The target is the major tropism determinant N-terminal domain-containing protein.

Target sequence: MGPWKPITTEAALGVNTGAASNVSSSRYVRLFNTAAVGTEHLVTLEQSGGTDIGTFTLDGQQEAIIQKDPSDQLFAANAAVMAVGVAINSN

Starting antibody Fv, numbered sequentially along each chain: VH: QVQLVQSGAEVKKPGASVKVSCKASGYTSTNYVIHWVRQAPGQGLEWMGWINFGDGDTNYAQKFQGRVTMTRDTSISTAYMELSRLRSDDTAVYYCARTRAWGDRDARNSMVYWGQGTLVTVSS VL: DIQMTQSPSSLSASVGDRVTITCRASQSIKDDLNWYQQKPGKAPKLLIYAADKLESGVPSRFSGSGSGTDFTLTISSLQPEDFATYYCQQDYSRQFTFGQGTKVEIK

This is the structural model for those sequences.
Amino acid sequence: MGPWKPITTEAALGVNTGAASNVSSSRYVRLFNTAAVGTEHLVTLEQSGGTDIGTFTLDGQQEAIIQKDPSDQLFAANAAVMAVGVAINSN
Amino acid sequence: QVQLVQSGAEVKKPGASVKVSCKASGYTSTNYVIHWVRQAPGQGLEWMGWINFGDGDTNYAQKFQGRVTMTRDTSISTAYMELSRLRSDDTAVYYCARTRAWGDRDARNSMVYWGQGTLVTVSS
Amino acid sequence: DIQMTQSPSSLSASVGDRVTITCRASQSIKDDLNWYQQKPGKAPKLLIYAADKLESGVPSRFSGSGSGTDFTLTISSLQPEDFATYYCQQDYSRQFTFGQGTKVEIK
Repeated sequence: MGPWKPITTEAALGVNTGAASNVSSSRYVRLFNTAAVGTEHLVTLEQSGGTDIGTFTLDGQQEAIIQKDPSDQLFAANAAVMAVGVAINSN
Repeated sequence: QVQLVQSGAEVKKPGASVKVSCKASGYTSTNYVIHWVRQAPGQGLEWMGWINFGDGDTNYAQKFQGRVTMTRDTSISTAYMELSRLRSDDTAVYYCARTRAWGDRDARNSMVYWGQGTLVTVSS
Repeated sequence: DIQMTQSPSSLSASVGDRVTITCRASQSIKDDLNWYQQKPGKAPKLLIYAADKLESGVPSRFSGSGSGTDFTLTISSLQPEDFATYYCQQDYSRQFTFGQGTKVEIK
């Protein structure tokens, strides 16, 4: 993976569709589960209207950088999951 | 202890804009949401939108899309709601309301802390 | 938008009565339902969140139940300070909506 830079302010994800965020309309989002190793949280990606696209589990102290459409929105099982929009330089 | 203090009452003519401020105190984080809710005289509560104080993302009620702008200034812990092209039926008390800080494992949009309300009167 | 319909619109009750207020959503909202209390001239106060969770500092005579489309707020023994208007509100969708309110009056 090429270098990336944070382009938004990191914030906790909400826990349901009503609290979901498109993370400043970012195409790439870095997620980090601030919980201890072994504490897993499900992350849900939805279309802007609330239709689920997919889910994945993020363990404590684990990060992931995911791609989404700008309007797609995210929430997590717990606010321990922090999100930040990133730019990815693909040289 | 979180307290929300809103700007004072406003009287406006139709067609004007109003900007209401909502200042938080109590040395809180920025991981929370500020809602704006209004109540016309003798009527129920009407949700207008929210702003995520941490990242500035907004979510507006469809009824107000195109007329409402929500902003915040993290350096002074203040949220703003601006409503343009005012009509007489925009006369209402406007409340700001804040969620619990989302680092507490309950990152829902429940409106826990409320400002005192700001009366906006629109008359010719 | 998800419409929230409260029943009844108003009721009269005596101190000590058990009071129930219902709220029906036009589609399933799972458990994403809040209850607020509002007294005249005051801001609303959160009572119940996530359908059945009691907010800190709220007396235990208040309880919430339900999921999906049908929800209930119960006051087990009405007190003088409970005469107010009560609102349900869904936070399931990103277009949040309130019920029309239920006014609880002294008999």

All structures and effects described here are computational predictions, and none has been confirmed by experiment.

As a result of VH R105M, VH R108E and VL F96N, predicted affinity decreases. In the starting design, the two CDR-H3 arginines lie at the fringe of the interface, VH R105 near target N78 and A79, and VH R108 near target V15 and N16. VL F96, in CDR-L3, rests on target G18. The variant has no reliable bound structure, so the loss cannot be divided between the altered charges and the missing ring.

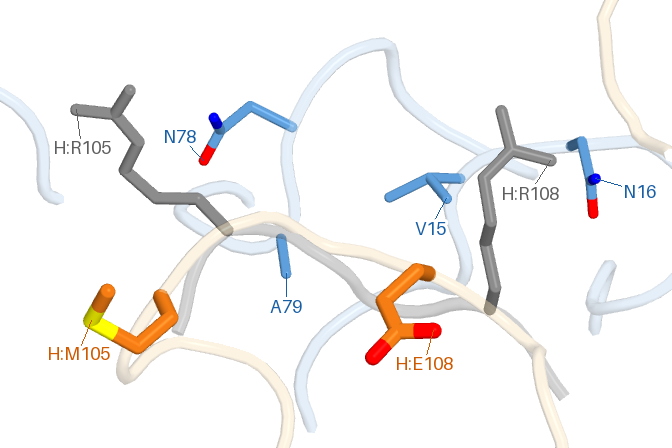
VH R108E and R105M near target V15, N16, N78 and A79, with old side chains gray, new ones orange and target residues blue. Throughout, dashed lines are the polar contacts of just the one model drawn; the description keeps to bonds found in a majority of the models.

For the VH W102E and VL F96L variant, binding to the target probably deteriorates. VH W102, in CDR-H3, spreads its indole over target A12, L13, G14 and A19, a largely nonpolar patch with little to offer a carboxylate. VL L96 remains hydrophobic but lacks the flat face that covers target G18. Either replacement could be costly, and the variant's placement is too uncertain to tell.

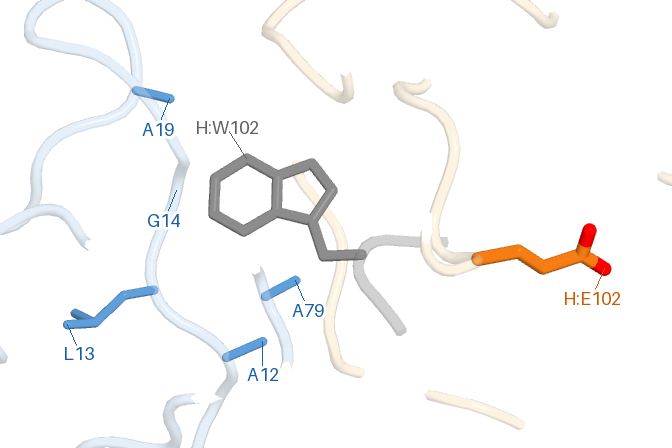
VH W102E, laid onto the earlier design's pose, with target A12, L13, G14 and A19.

When VH N31G, W102E and R105T are modeled, the complex with the target is destabilized. VH N31, in CDR-H1, only grazes target A11 and A12, and VH R105 is similarly peripheral. Loss of the tryptophan's broad contact is therefore a plausible cause, although it is not isolated and no dependable pose emerges.

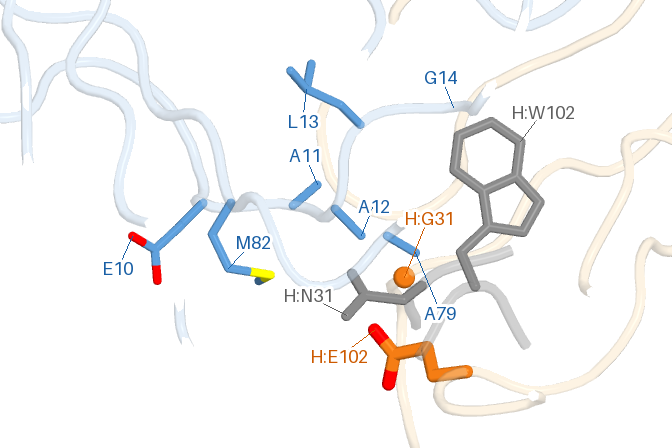
VH W102E and N31G, laid onto the earlier design's pose, with target E10 to G14.

VL F96R is predicted to weaken binding to the target. Glycine has no side chain, so target G18 exposes backbone against which a ring can lie closely. A flexible, charged arginine presumably makes a poorer cover, and this replacement alone leaves the binding geometry unresolved.

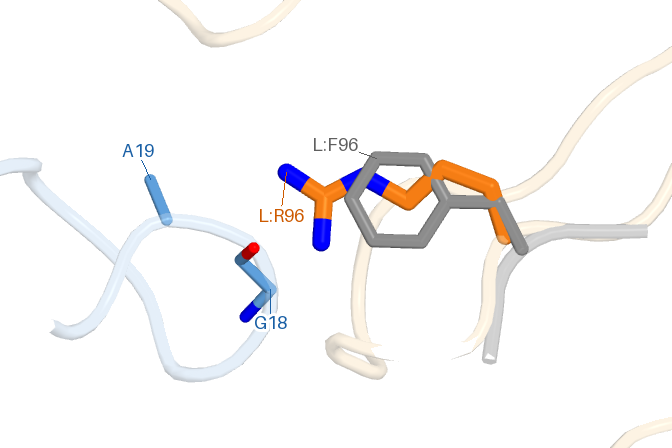
VL F96R, laid onto the earlier design's pose, with target G18 and A19.

Introduce VH D55E and VL D91E, and the expected result is a decline in binding. VH D55, in CDR-H2, sits loosely among target T9, A11, S21 and S24, while VL D91, in CDR-L3, brushes target N16 and G18. Both replacements keep the charge and add a methylene. The old contacts are too slight to explain the decline, and the new ones cannot be assigned.

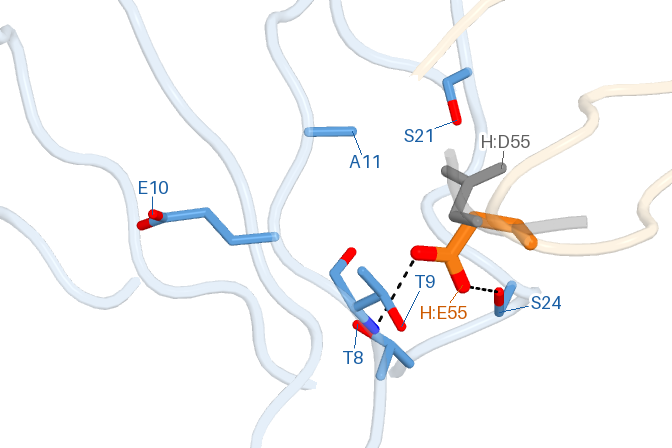
VH D55E with target T9, A11, S21 and S24.

As a result of VH D55F, VL S93N and VL F96Y, predicted affinity increases greatly. VH F55 lies against target A11, S21, V23 and A83, and its backbone forms a hydrogen bond with target S24. These small, mostly nonpolar residues plausibly suit a phenyl ring better than a carboxylate. VL Y96 keeps the ring on target G18 and adds a hydrogen bond to its backbone, whereas VL N93, like the serine before it, hardly engages that glycine.

Nearby, VH W50 gains a hydrogen bond to the target G18 backbone and packing on target A19, and VH D57 settles against target S21, although VL R94 loses its packing on target G18. The credit belongs to the three replacements jointly, and all are carried into the new running best.

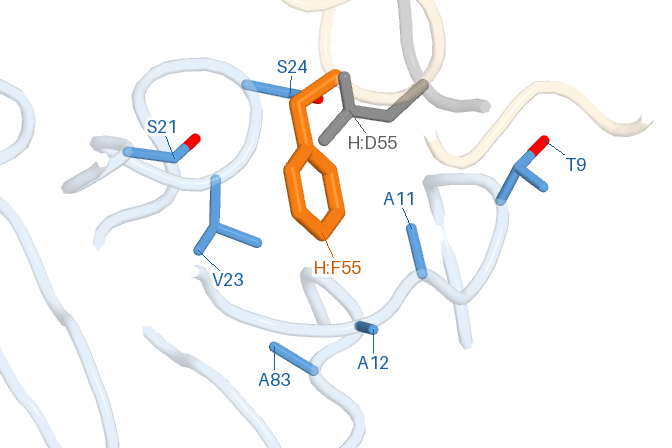
VH D55F with target A11, S21, V23, S24 and A83.

For the VH A101D and W102R variant, binding to the target probably improves. Neither alanine nor aspartate at VH 101 makes a lasting target contact, and VH R102 retains only target A12 from the tryptophan's patch. Elsewhere, VH N31 gains a hydrogen bond to the target A12 backbone and VH A107 packs against target V15. A small adjustment of the loops may outweigh the lost surface, so the indole is evidently dispensable in this setting. Both replacements join the running best.

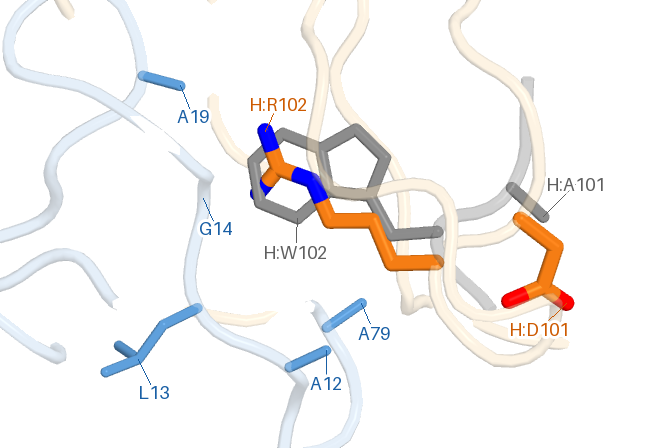
VH W102R and A101D with target A12, L13, G14 and A19.

When VH F55V, VH N109S and VL D32G are modeled, the complex is strongly destabilized. Valine has less reach than the ring spanning target A11, V23 and A83. Serine shortens the CDR-H3 side chain resting on target A19, and glycine removes the CDR-L1 carboxylate that hydrogen-bonds to target N16. With three contact sites altered and no trustworthy pose, their separate costs are unknown.

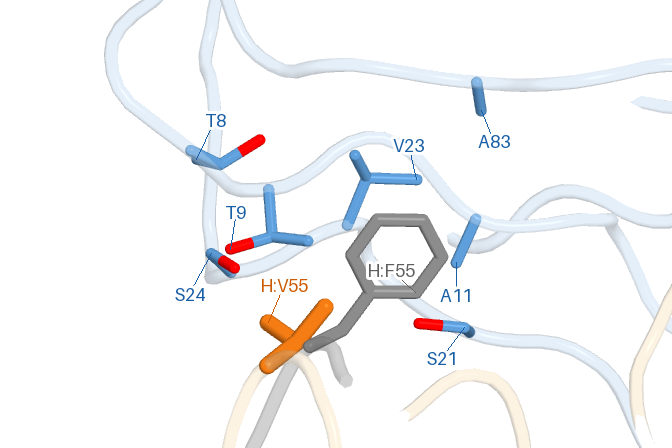
VH F55V, laid onto the earlier design's pose, with target A11, S21, V23, S24 and A83.

VH F55N, R102Q and D106N together are predicted to weaken binding sharply. Before replacement, VH R102 contacts target A12 and VH D106 merely skirts target A79. VH F55 has the most packing to lose, and a short polar amide is an unlikely substitute. This remains an inference, since the variant cannot be positioned with confidence.

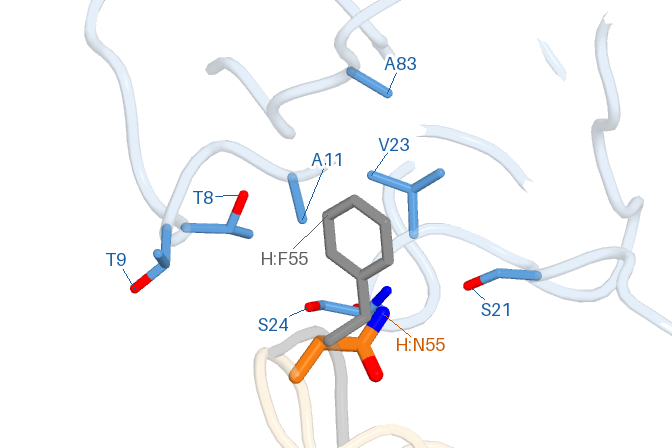
VH F55N, laid onto the earlier design's pose, with target A11, S21, V23, S24 and A83.

Introduce VH F55D and D104G, and the prediction is a steep decline in binding. The restored aspartate keeps only target A11 from the phenylalanine's contacts. VH D57 also loses its packing on target S21 and N22, and VH N31 its hydrogen bond to target A12. VH 104 has no persistent contact in either form, which points toward position 55, though a glycine could also loosen CDR-H3.

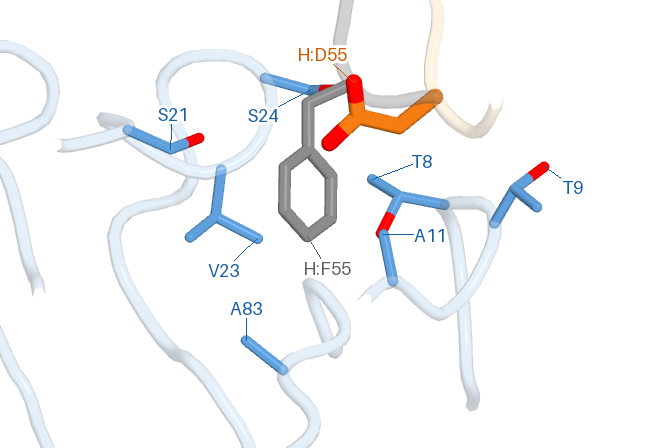
VH F55D with target A11, S21, V23, S24 and A83.

As a result of VH F55A, VH D106N and VL N93D, computed affinity falls substantially. VH A55 packs only on target S24, leaving target A11, V23 and A83 without the ring, and VH N31, W50 and D57 each lose a contact. The other two replaced positions remain marginal, VH 106 beside target A79 and VL 93 beside target G18. Nonpolar character without bulk appears insufficient at VH 55.

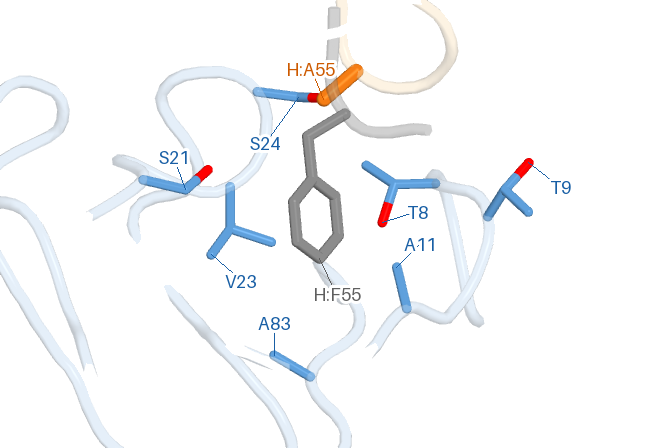
VH F55A with target A11, S21, V23, S24 and A83.

For the VH F55Q variant, binding probably deteriorates severely. Glutamine still reaches target A11 and V23, keeps the backbone hydrogen bond to target S24, and adds hydrogen bonds to target S21 and the backbone of target A83. However, VH W50 loses target A19 and VH D57 loses target N22. This single replacement isolates the value of the phenylalanine. The new hydrogen bonds may barely repay the removal of water from the amide, whereas a rigid ring buries nonpolar surface and may steady its neighbors.

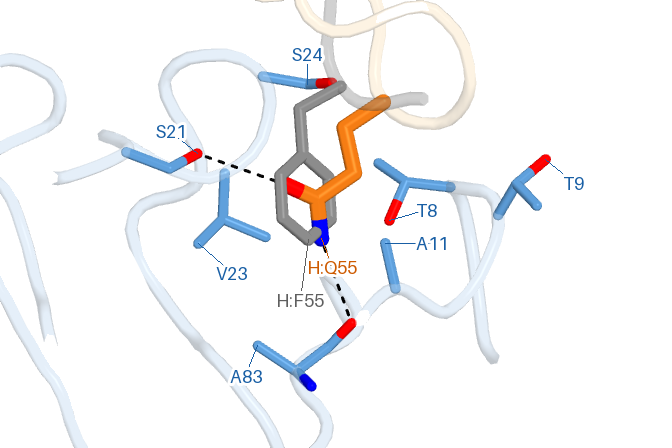
VH F55Q with target A11, S21, V23, S24 and A83.

When VH D106E is modeled, the complex is essentially unaffected. Both acids make only glancing contact with target A79, so an extra methylene at this edge of CDR-H3 seems to matter little. The running best keeps its aspartate.

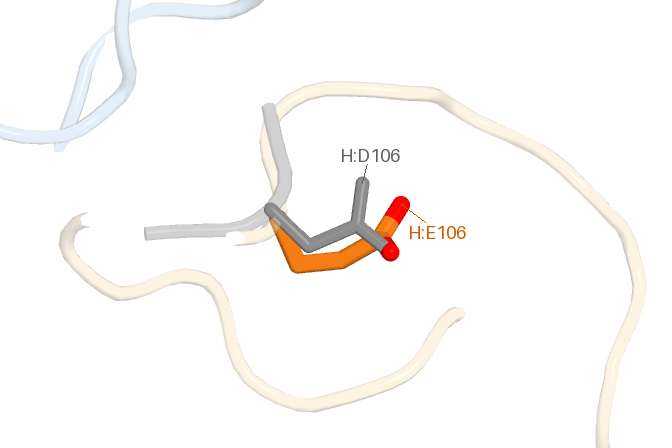
VH D106E, with no target residue close enough to be drawn.

VL Y92D and Y96F together are expected to weaken binding. VL 92, in CDR-L3, hydrogen-bonds to target G18 backbone to backbone, and the aspartate preserves this. VL F96 still covers that glycine but, lacking a hydroxyl, loses its hydrogen bond. VH R102 and N109 gain hydrogen bonds to the target backbone, while VH W50 and A107 lose packing on target A19 and V15. The result is consistent with a useful hydroxyl at VL 96, but the change at VL 92 may contribute.

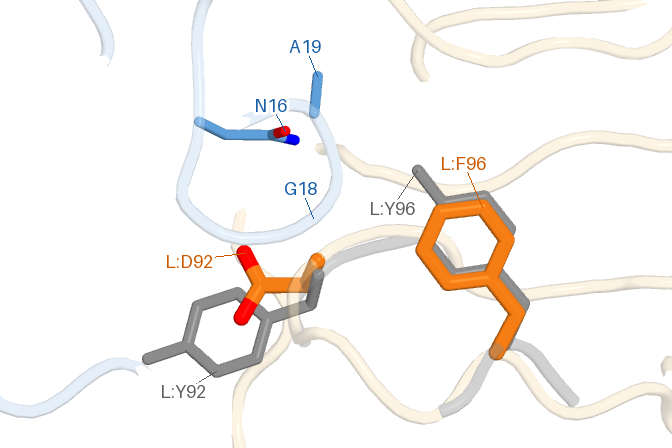
VL Y92D and Y96F with target N16, G18 and A19.

Introduce VH G54H, and the predicted result is an improvement in binding. The CDR-H2 glycine scarcely reaches target T9, whereas histidine packs against target T9 and A11 and hydrogen-bonds to the T9 backbone. An imidazole offers both a flat surface and polar nitrogens, which seems to suit this partly polar site. VL R94 also gains a hydrogen bond to the target T17 backbone, while VH N31 loses its bond to target A12 and VH F55 its packing on target S21. The variant becomes the running best.

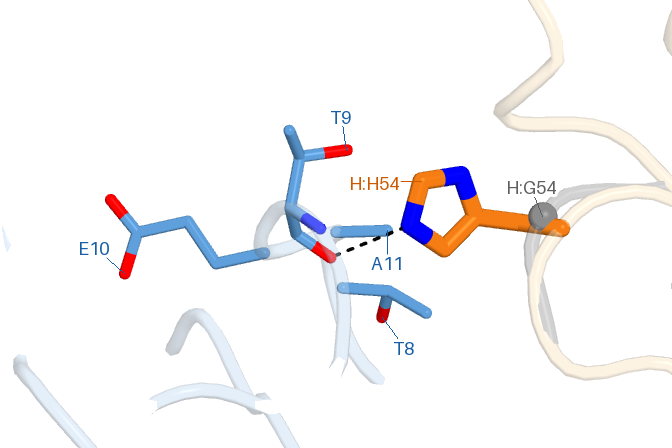
VH G54H with target T8, T9, E10 and A11.

As a result of VL Y92L and Y96R, predicted affinity decreases markedly. Both positions keep their hydrogen bonds to the target G18 backbone, and the arginine still lies against that residue. VH H54 even gains a hydrogen bond to target T9. Between the replaced residues, however, VL R94 loses its bonds to the backbone of target T17 and A20. The two tyrosines may help hold CDR-L3 in shape, and the decline agrees with the poor showing of VL F96R alone.

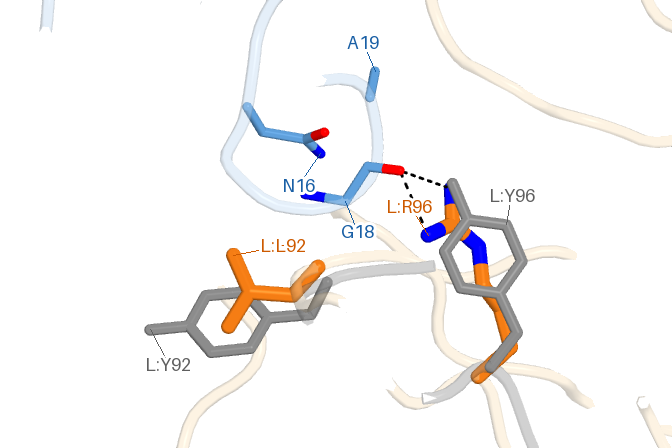
VL Y92L and Y96R with target N16, G18 and A19.

For the VH N52T variant, binding probably deteriorates. Asparagine and threonine at this CDR-H2 position both lie just within reach of target S21. VH H54 gains a hydrogen bond to target T9, and VH R102 gains one to the target A12 backbone along with packing on target L13. The contacts do not account for the decline, and VH N52 is retained.

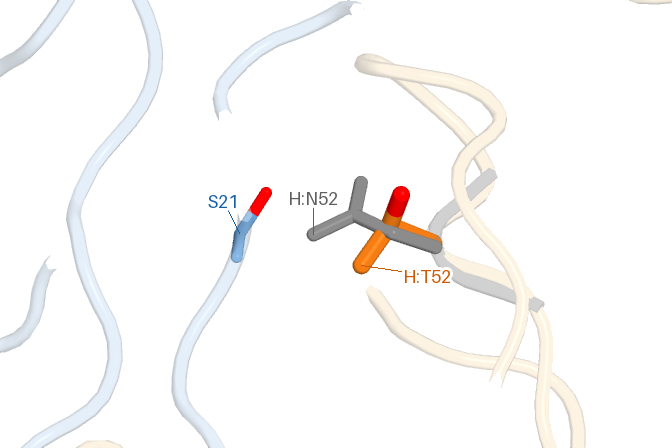
VH N52T with target S21.

The best design overall carries VH G54H, D55F, A101D and W102R with VL S93N and F96Y. It has a confidently modeled interface and is predicted to bind far better than the starting design.

Final sequence: VH: QVQLVQSGAEVKKPGASVKVSCKASGYTSTNYVIHWVRQAPGQGLEWMGWINFHFGDTNYAQKFQGRVTMTRDTSISTAYMELSRLRSDDTAVYYCARTRDRGDRDARNSMVYWGQGTLVTVSS VL: DIQMTQSPSSLSASVGDRVTITCRASQSIKDDLNWYQQKPGKAPKLLIYAADKLESGVPSRFSGSGSGTDFTLTISSLQPEDFATYYCQQDYNRQYTFGQGTKVEIK

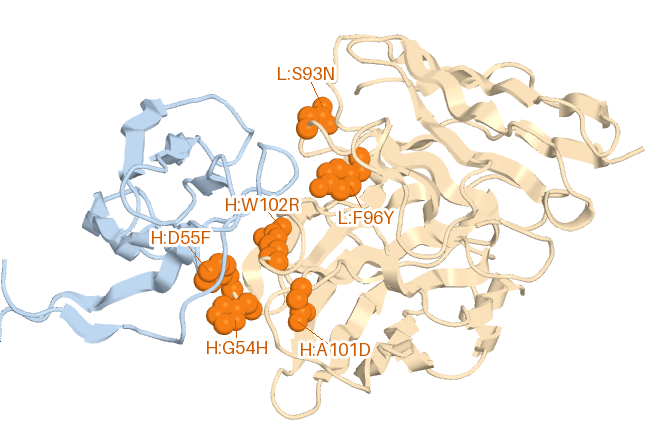
The whole final complex, with the target pale blue, the binder pale orange and the side chains that differ from the start as orange spheres.

The predictions favor a binder that covers the target's small side chains with rings and hydrogen-bonds to the exposed backbone of the loop from target T9 to S24. The clearest preference is for phenylalanine at VH 55, against target A11, V23 and A83, with histidine at VH 54 reaching target T9. Around target G18 and A19, the favored arrangement has tyrosine at VL 96, supported by VH W50, VH N109 and the backbone of VL Y92. Arginine at VH 102, on target A12, is favored in combination with aspartate at VH 101. The remaining anchors, none tested alone, include VH D57 on target S21 and N22, VH A107 on target G14, V15 and A79, VL D32 on target N16, and VL R94 on target T17, A20 and Q73.

The predictions disfavor smaller or polar residues at VH 55, arginine at VL 96 and threonine at VH 52. Glutamate at VH 102 and replacements of VL Y92 also fare poorly, though they appear only alongside other changes, while VH 106 accepts either acid. Extra hydrogen bonds do not by themselves signal better predicted binding, particularly when they come at the expense of aromatic packing.